Editing a nanobody against a DUF2283 domain

The target is a bacterial DUF2283 domain-containing protein: MAKTLAVTQFIREVCEAAPYLKRLPSHHLWIDYDKEADTLYVSFERPQRATDSVLRDDNVLLRYRGKKLVGITVIGTKPLRIKVNGK

The starting nanobody, numbered sequentially along its chain: QVQLQESGGGLVQPGGSLRLSCTASESISSMLIMGWYRQISGKERELVARIYLESGSTDYSDSVKGRFTITRDNTKNTVYLQMNSLKRGDTAVYYCNALVANPDPVEHIWGQGTQVTVSS

Computed backbone of the complex, before any changes:
Amino acid sequence: MAKTLAVTQFIREVCEAAPYLKRLPSHHLWIDYDKEADTLYVSFERPQRATDSVLRDDNVLLRYRGKKLVGITVIGTKPLRIKVNGK
Amino acid sequence: QVQLQESGGGLVQPGGSLRLSCTASESISSMLIMGWYRQISGKERELVARIYLESGSTDYSDSVKGRFTITRDNTKNTVYLQMNSLKRGDTAVYYCNALVANPDPVEHIWGQGTQVTVSS
């Protein structure tokens, strides 16, 4: 019972994320989660060969090679939220 | 490769204070974030405090807010954790961490840890 409910929740979460994941700027996504550092890595290319990084105020690190976005790193456990009017 | 060395751990009574130090093998002004994590025996590693090195902004876990302070000294390539009003529940191995930008991908670098024991 508990194992079946857990898998059902995982399916729901993946299905809910899918519409957003397919909007990302790459058809290939490599997603790694570092549990000890609580850091989520989303790579649009492997290897990234990034030349610049921009750390945003909301703990999202943007990874660039030249002007091309090659990855996004989320530092922390805060869920990603779409900001609405203001904050 | 960046290396981190912690020091300052030890045995202290409840209510006491300790200051942990973490010295990096390279300039910390080139790192994105440095911070402290701890592992209480039998539990997973958890964030304690971190400092964003460009802005100087800091974050603390709820369990240590108001008691612990993270600071930095760029000239010594060192980050400090001042721990005041220590409680038995603060007993743990404390690990320094740095988030270092490199070409593929960014990397968390860990120190080897320093033991803090709060006991009478």

All the structures and binding effects we discuss are computed predictions, not laboratory measurements.

We begin with D59F and N102F. The binder's D59, in CDR2, grazes target N59, while N102, in CDR3, hydrogen-bonds through its backbone to target R63. The predicted outcome is a more stable complex, so we keep both edits. F102 retains that bond, and F59 rests against target L80. This greasy contact may help, though we cannot separate the two edits.

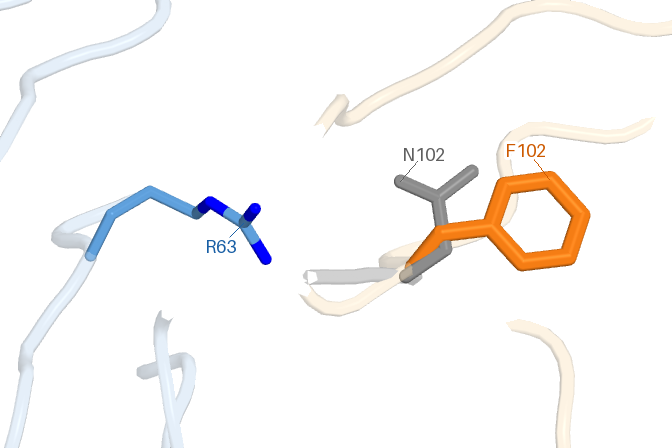
N102F beside target R63, with the old side chain gray, the new one orange and the target blue. These views use one predicted model apiece and draw its polar contacts as dashes; the discussion ignores those that don't recur across predictions.

Next come L99M and F102L, both in CDR3. L99 lies against target I75, and F102 holds the bond to R63. Our model suggests that the pair greatly hinders recognition, and we drop it. M99 still reaches I75, but L102 loses its bond, perhaps because the loop sits differently.

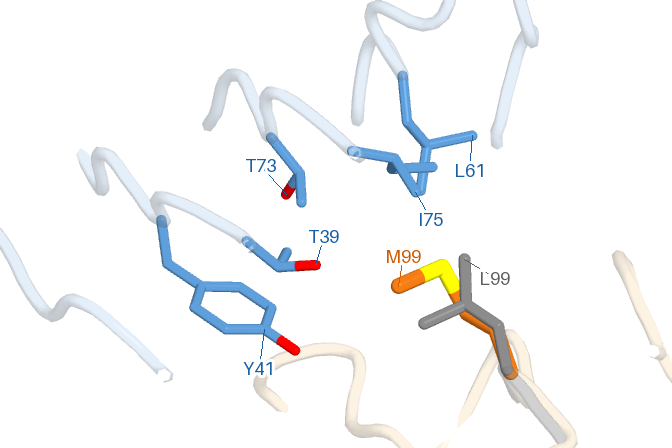
L99M among target T39, Y41, L61, T73 and I75.

Now take D104H and V106N, further along CDR3. D104 touches target P47 and bonds to the backbone of Q48; V106 nestles among target Y41, L61 and R63. By the model's reckoning, this variant binds far more weakly than the best design so far. It has no reliable placement. Burying a polar asparagine in valine's largely greasy site could be costly.

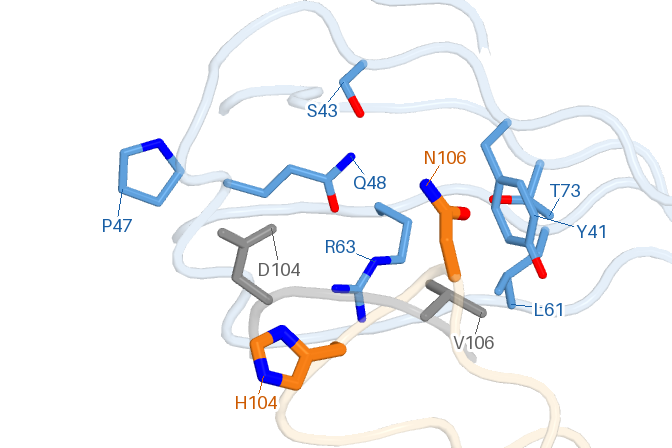
V106N and D104H, laid onto the earlier pose, near target Y41, P47, Q48, L61 and R63.

V106A shrinks that same valine, and comes with H108R. The binder's H108 touches target A37 and T39, hydrogen-bonding to the latter. The binder bearing both is predicted to stick far worse, with no clear pose. Alanine may leave a gap, and arginine may be too long for histidine's bond.

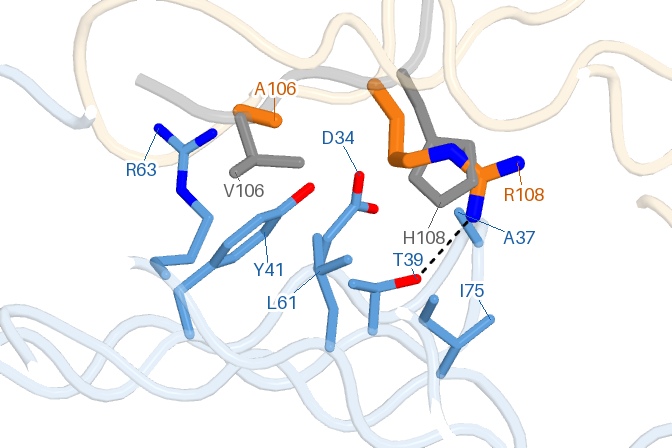
H108R and V106A near target A37, T39, Y41, L61 and R63.

With D104V and H108V, we replace the side chains that bond to target Q48 and T39. The variant is expected to lose much of its affinity. The model cannot place it convincingly, plausibly because valine's side chain can make neither bond.

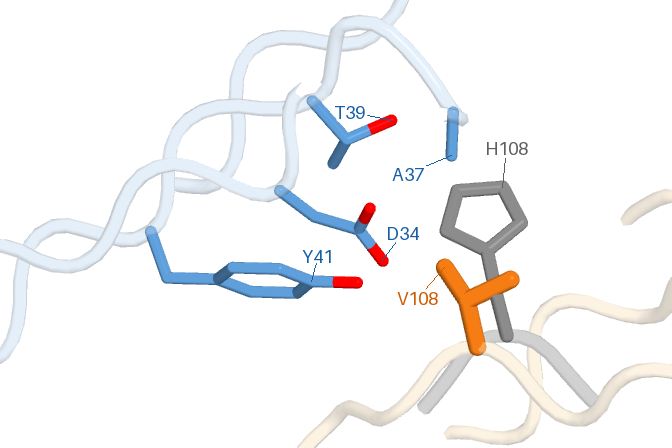
H108V near target D34, A37, T39 and Y41.

The next step pairs F59L, at the contact with target L80, with D104H, beside target P47 and Q48. The computed consequence is weakened binding. L59 touches target L80 and R81, but H104 only brushes R63. The binder shifts, and F102 and P103 lose backbone bonds to target R63 and A50. Aspartate may help hold this loop in register.

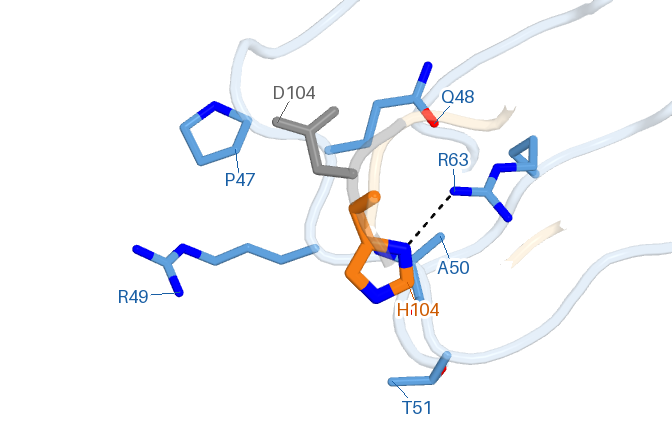
D104H near target P47, Q48, R49, A50 and R63.

I33F and V106I enlarge two hydrophobic residues. I33, in CDR1, lies on target L55 and I75, and V106 on Y41, L61 and R63. In the model, this destabilizes the complex. F33 loses L55, and I106 loses L61. F102 gains contact with target T51 and D52, but its bond to R63 goes, as does P103's to A50. Extra bulk may unseat the loop.

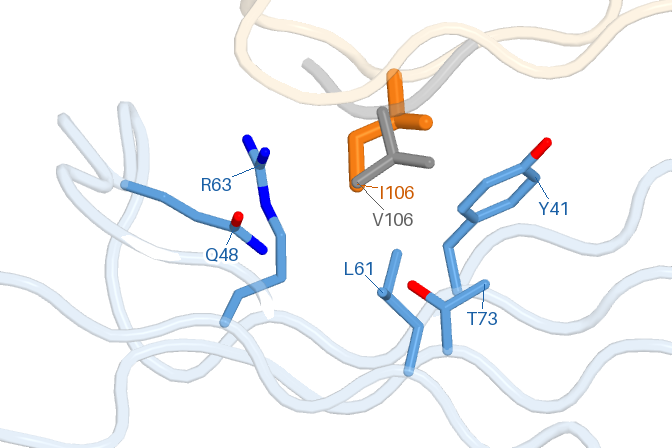
V106I among target Y41, Q48, L61, R63 and T73.

Consider P103V with E107R. The backbone of the binder's P103 bonds to target R49, A50 and R63, while E107 skims target Y41. Our model suggests that recognition suffers badly. R107 still skims Y41, but the binder moves, V103 loses those bonds and I33 leaves target I75. Proline's rigid ring may preshape the loop for backbone pairing.

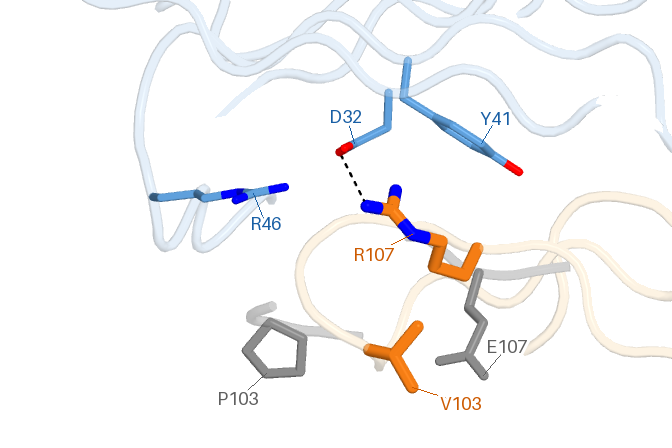
P103V and E107R, with the old binder laid onto the new pose, near target D32, Y41 and R46.

R50K and L99I are both chemically conservative. The binder's R50, in CDR2, lightly touches target N59, I75, G76 and L80, and L99 rests on I75. The model reckons this a much weaker binder, and finds no dependable pose. Charge and greasiness are preserved, so side-chain shape may matter here.

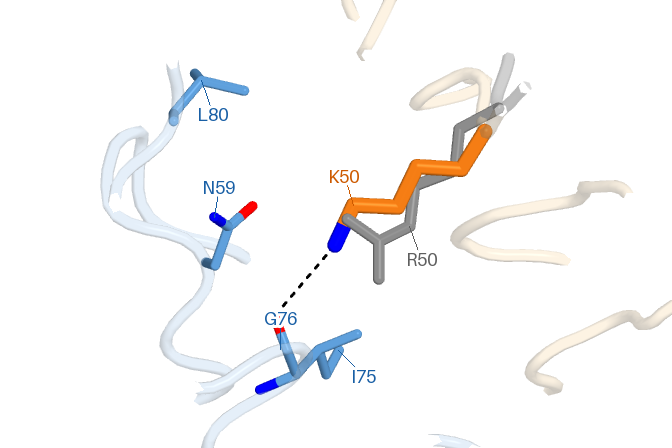
R50K near target N59, I75, G76 and L80.

We turn to F102G and H108K, at the backbone bond to target R63 and the side-chain bond to T39. This binder is predicted to hold far less well than the best design so far. Its placement is uncertain. Glycine could loosen the loop, and lysine cannot copy histidine's ring geometry.

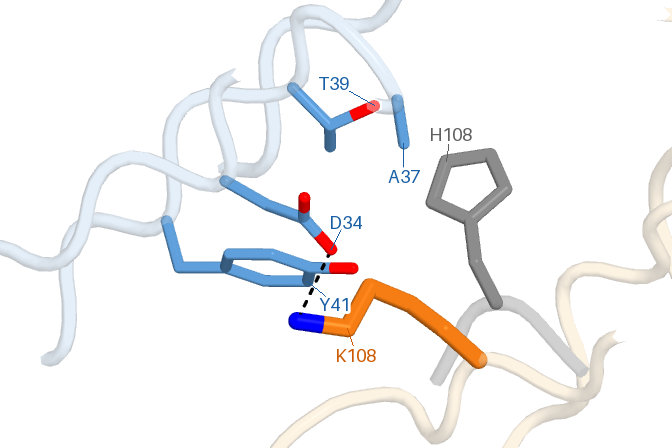
H108K near target D34, A37, T39 and Y41.

Y52N comes with D104S. The binder's Y52, in CDR2, covers target L55 and N59 and hydrogen-bonds to N59; D104 bonds to Q48. We get a predicted loss of affinity. N52 keeps L55 and trades N59 for a bond to target R56's backbone. S104 makes only glancing contacts, and the loop's bonds to A50 and R63 vanish, again suggesting a supporting role for aspartate.

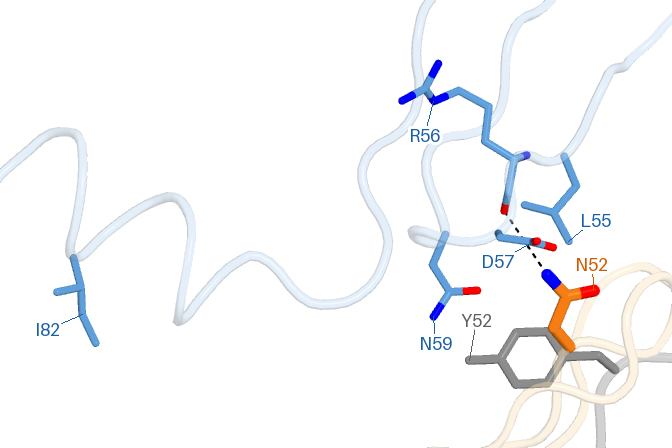
Y52N near target L55, R56, D57, N59 and I82.

Y52L revisits the tyrosine on target L55 and N59, alongside L99F at the I75 contact. The modelled consequence is weaker binding. L52 keeps only L55. F99 reaches target Y41 and L61 as well as I75, yet F102's bond to R63 and P103's to A50 disappear. The extra packing apparently cannot repay the lost bonds.

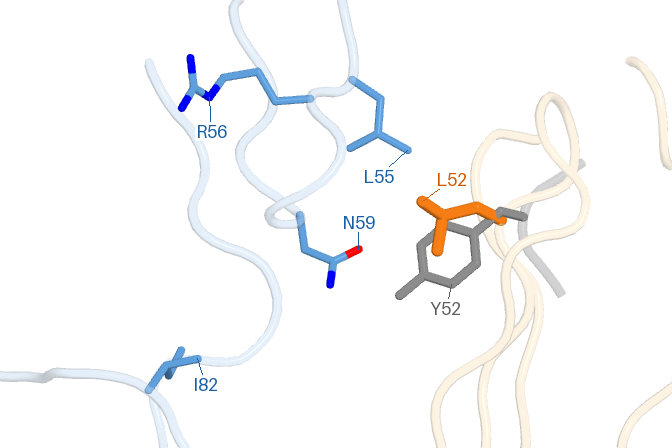
Y52L near target L55, R56, N59 and I82.

Now we try A101W and H108R. A101, in CDR3, just reaches target S53 and R63, and H108 bonds to T39. The computed complex is strongly destabilized, with no trustworthy pose. Tryptophan may crowd the loop, but H108R has accompanied a similar result before and could suffice.

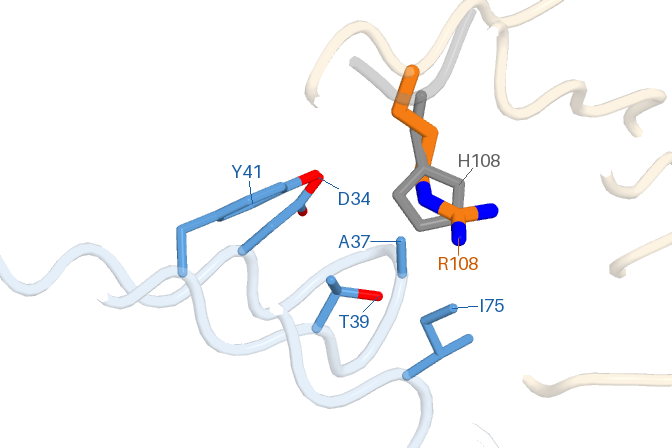
H108R, laid onto the earlier pose, near target D34, A37, T39, Y41 and I75.

I33W and H108V change the residue on target L55 and I75 and the one on A37 and T39. Our model suggests much poorer recognition. Again it settles on no arrangement; an oversized ring, the missing T39 bond or both could be responsible.

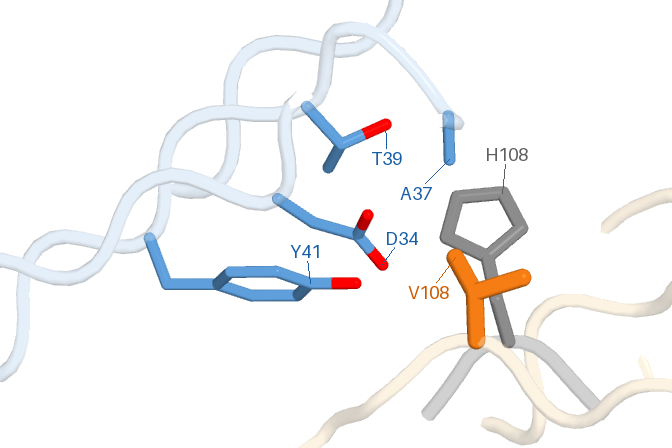
H108V beside target D34, A37, T39 and Y41.

Still working from the first step's design, we make F59D and P105R. F59 sits on target L80, and P105, in CDR3, grazes target R63. By the model's reckoning, this is a stronger binder, and it becomes the best design so far. D59 gives up L80, so that contact seems dispensable. R105 only brushes target Q48 and R63, but D104 gains a backbone-to-backbone bond with Q48. Removing proline may let the loop adjust, though neither edit is tested alone.

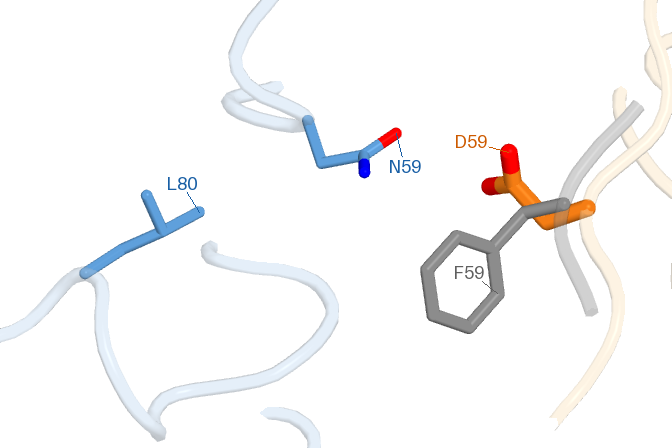
F59D near target N59 and L80.

On this design we try E54S and V106I. E54, in CDR2, has no lasting target contact, while V106 touches target Y41, L61 and R63. The binder bearing both is predicted to stick far worse, so we discard it. S54 remains out of contact, and I106 keeps valine's partners. D104 loses its new Q48 bond, while R105 gains a backbone bond to R63. These small changes hardly explain so large a drop.

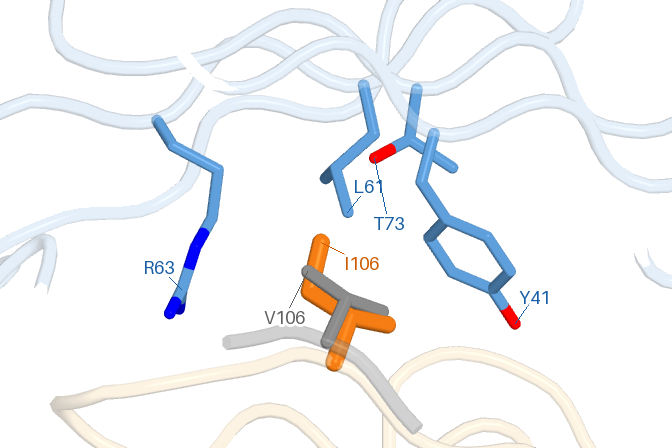
V106I among target Y41, L61, R63 and T73.

The best design overall therefore carries just N102F and P105R, with position 59 back to aspartate. It is predicted to bind far better than the start, with moderate confidence in its interface.

Its sequence is: QVQLQESGGGLVQPGGSLRLSCTASESISSMLIMGWYRQISGKERELVARIYLESGSTDYSDSVKGRFTITRDNTKNTVYLQMNSLKRGDTAVYYCNALVAFPDRVEHIWGQGTQVTVSS

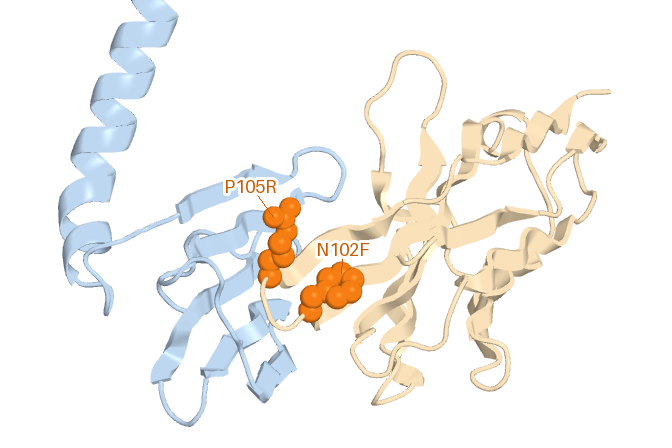
The final complex, target pale blue and binder pale orange, with side chains that differ from the start as orange spheres.

So what does this target want? Every step pairs two edits, so our reading of single positions is tentative. The predictions favor a CDR3 whose backbone bonds to target Q48, R49, A50 and R63, using phenylalanine at binder position 102, proline at 103, aspartate at 104 and arginine at 105. They favor a compact valine at 106 against target Y41, L61 and R63, and histidine at 108 for the T39 bond; every variant replacing that histidine lacks a reliable pose.

On the target's greasy patch of L55, L61 and I75, they favor the binder's aliphatic L32, I33 and L99, with Y52 supplying both a ring and a bond to N59. The binder's framework contributes too, though we never edit it: E44 and R45 form salt bridges with target K35 and E36, and Y37 and W110 rest on A37. The predictions argue against extra bulk at 33, 99 or 106, against shrinking 106 or making it polar, and against new packing that costs the loop its backbone bonds.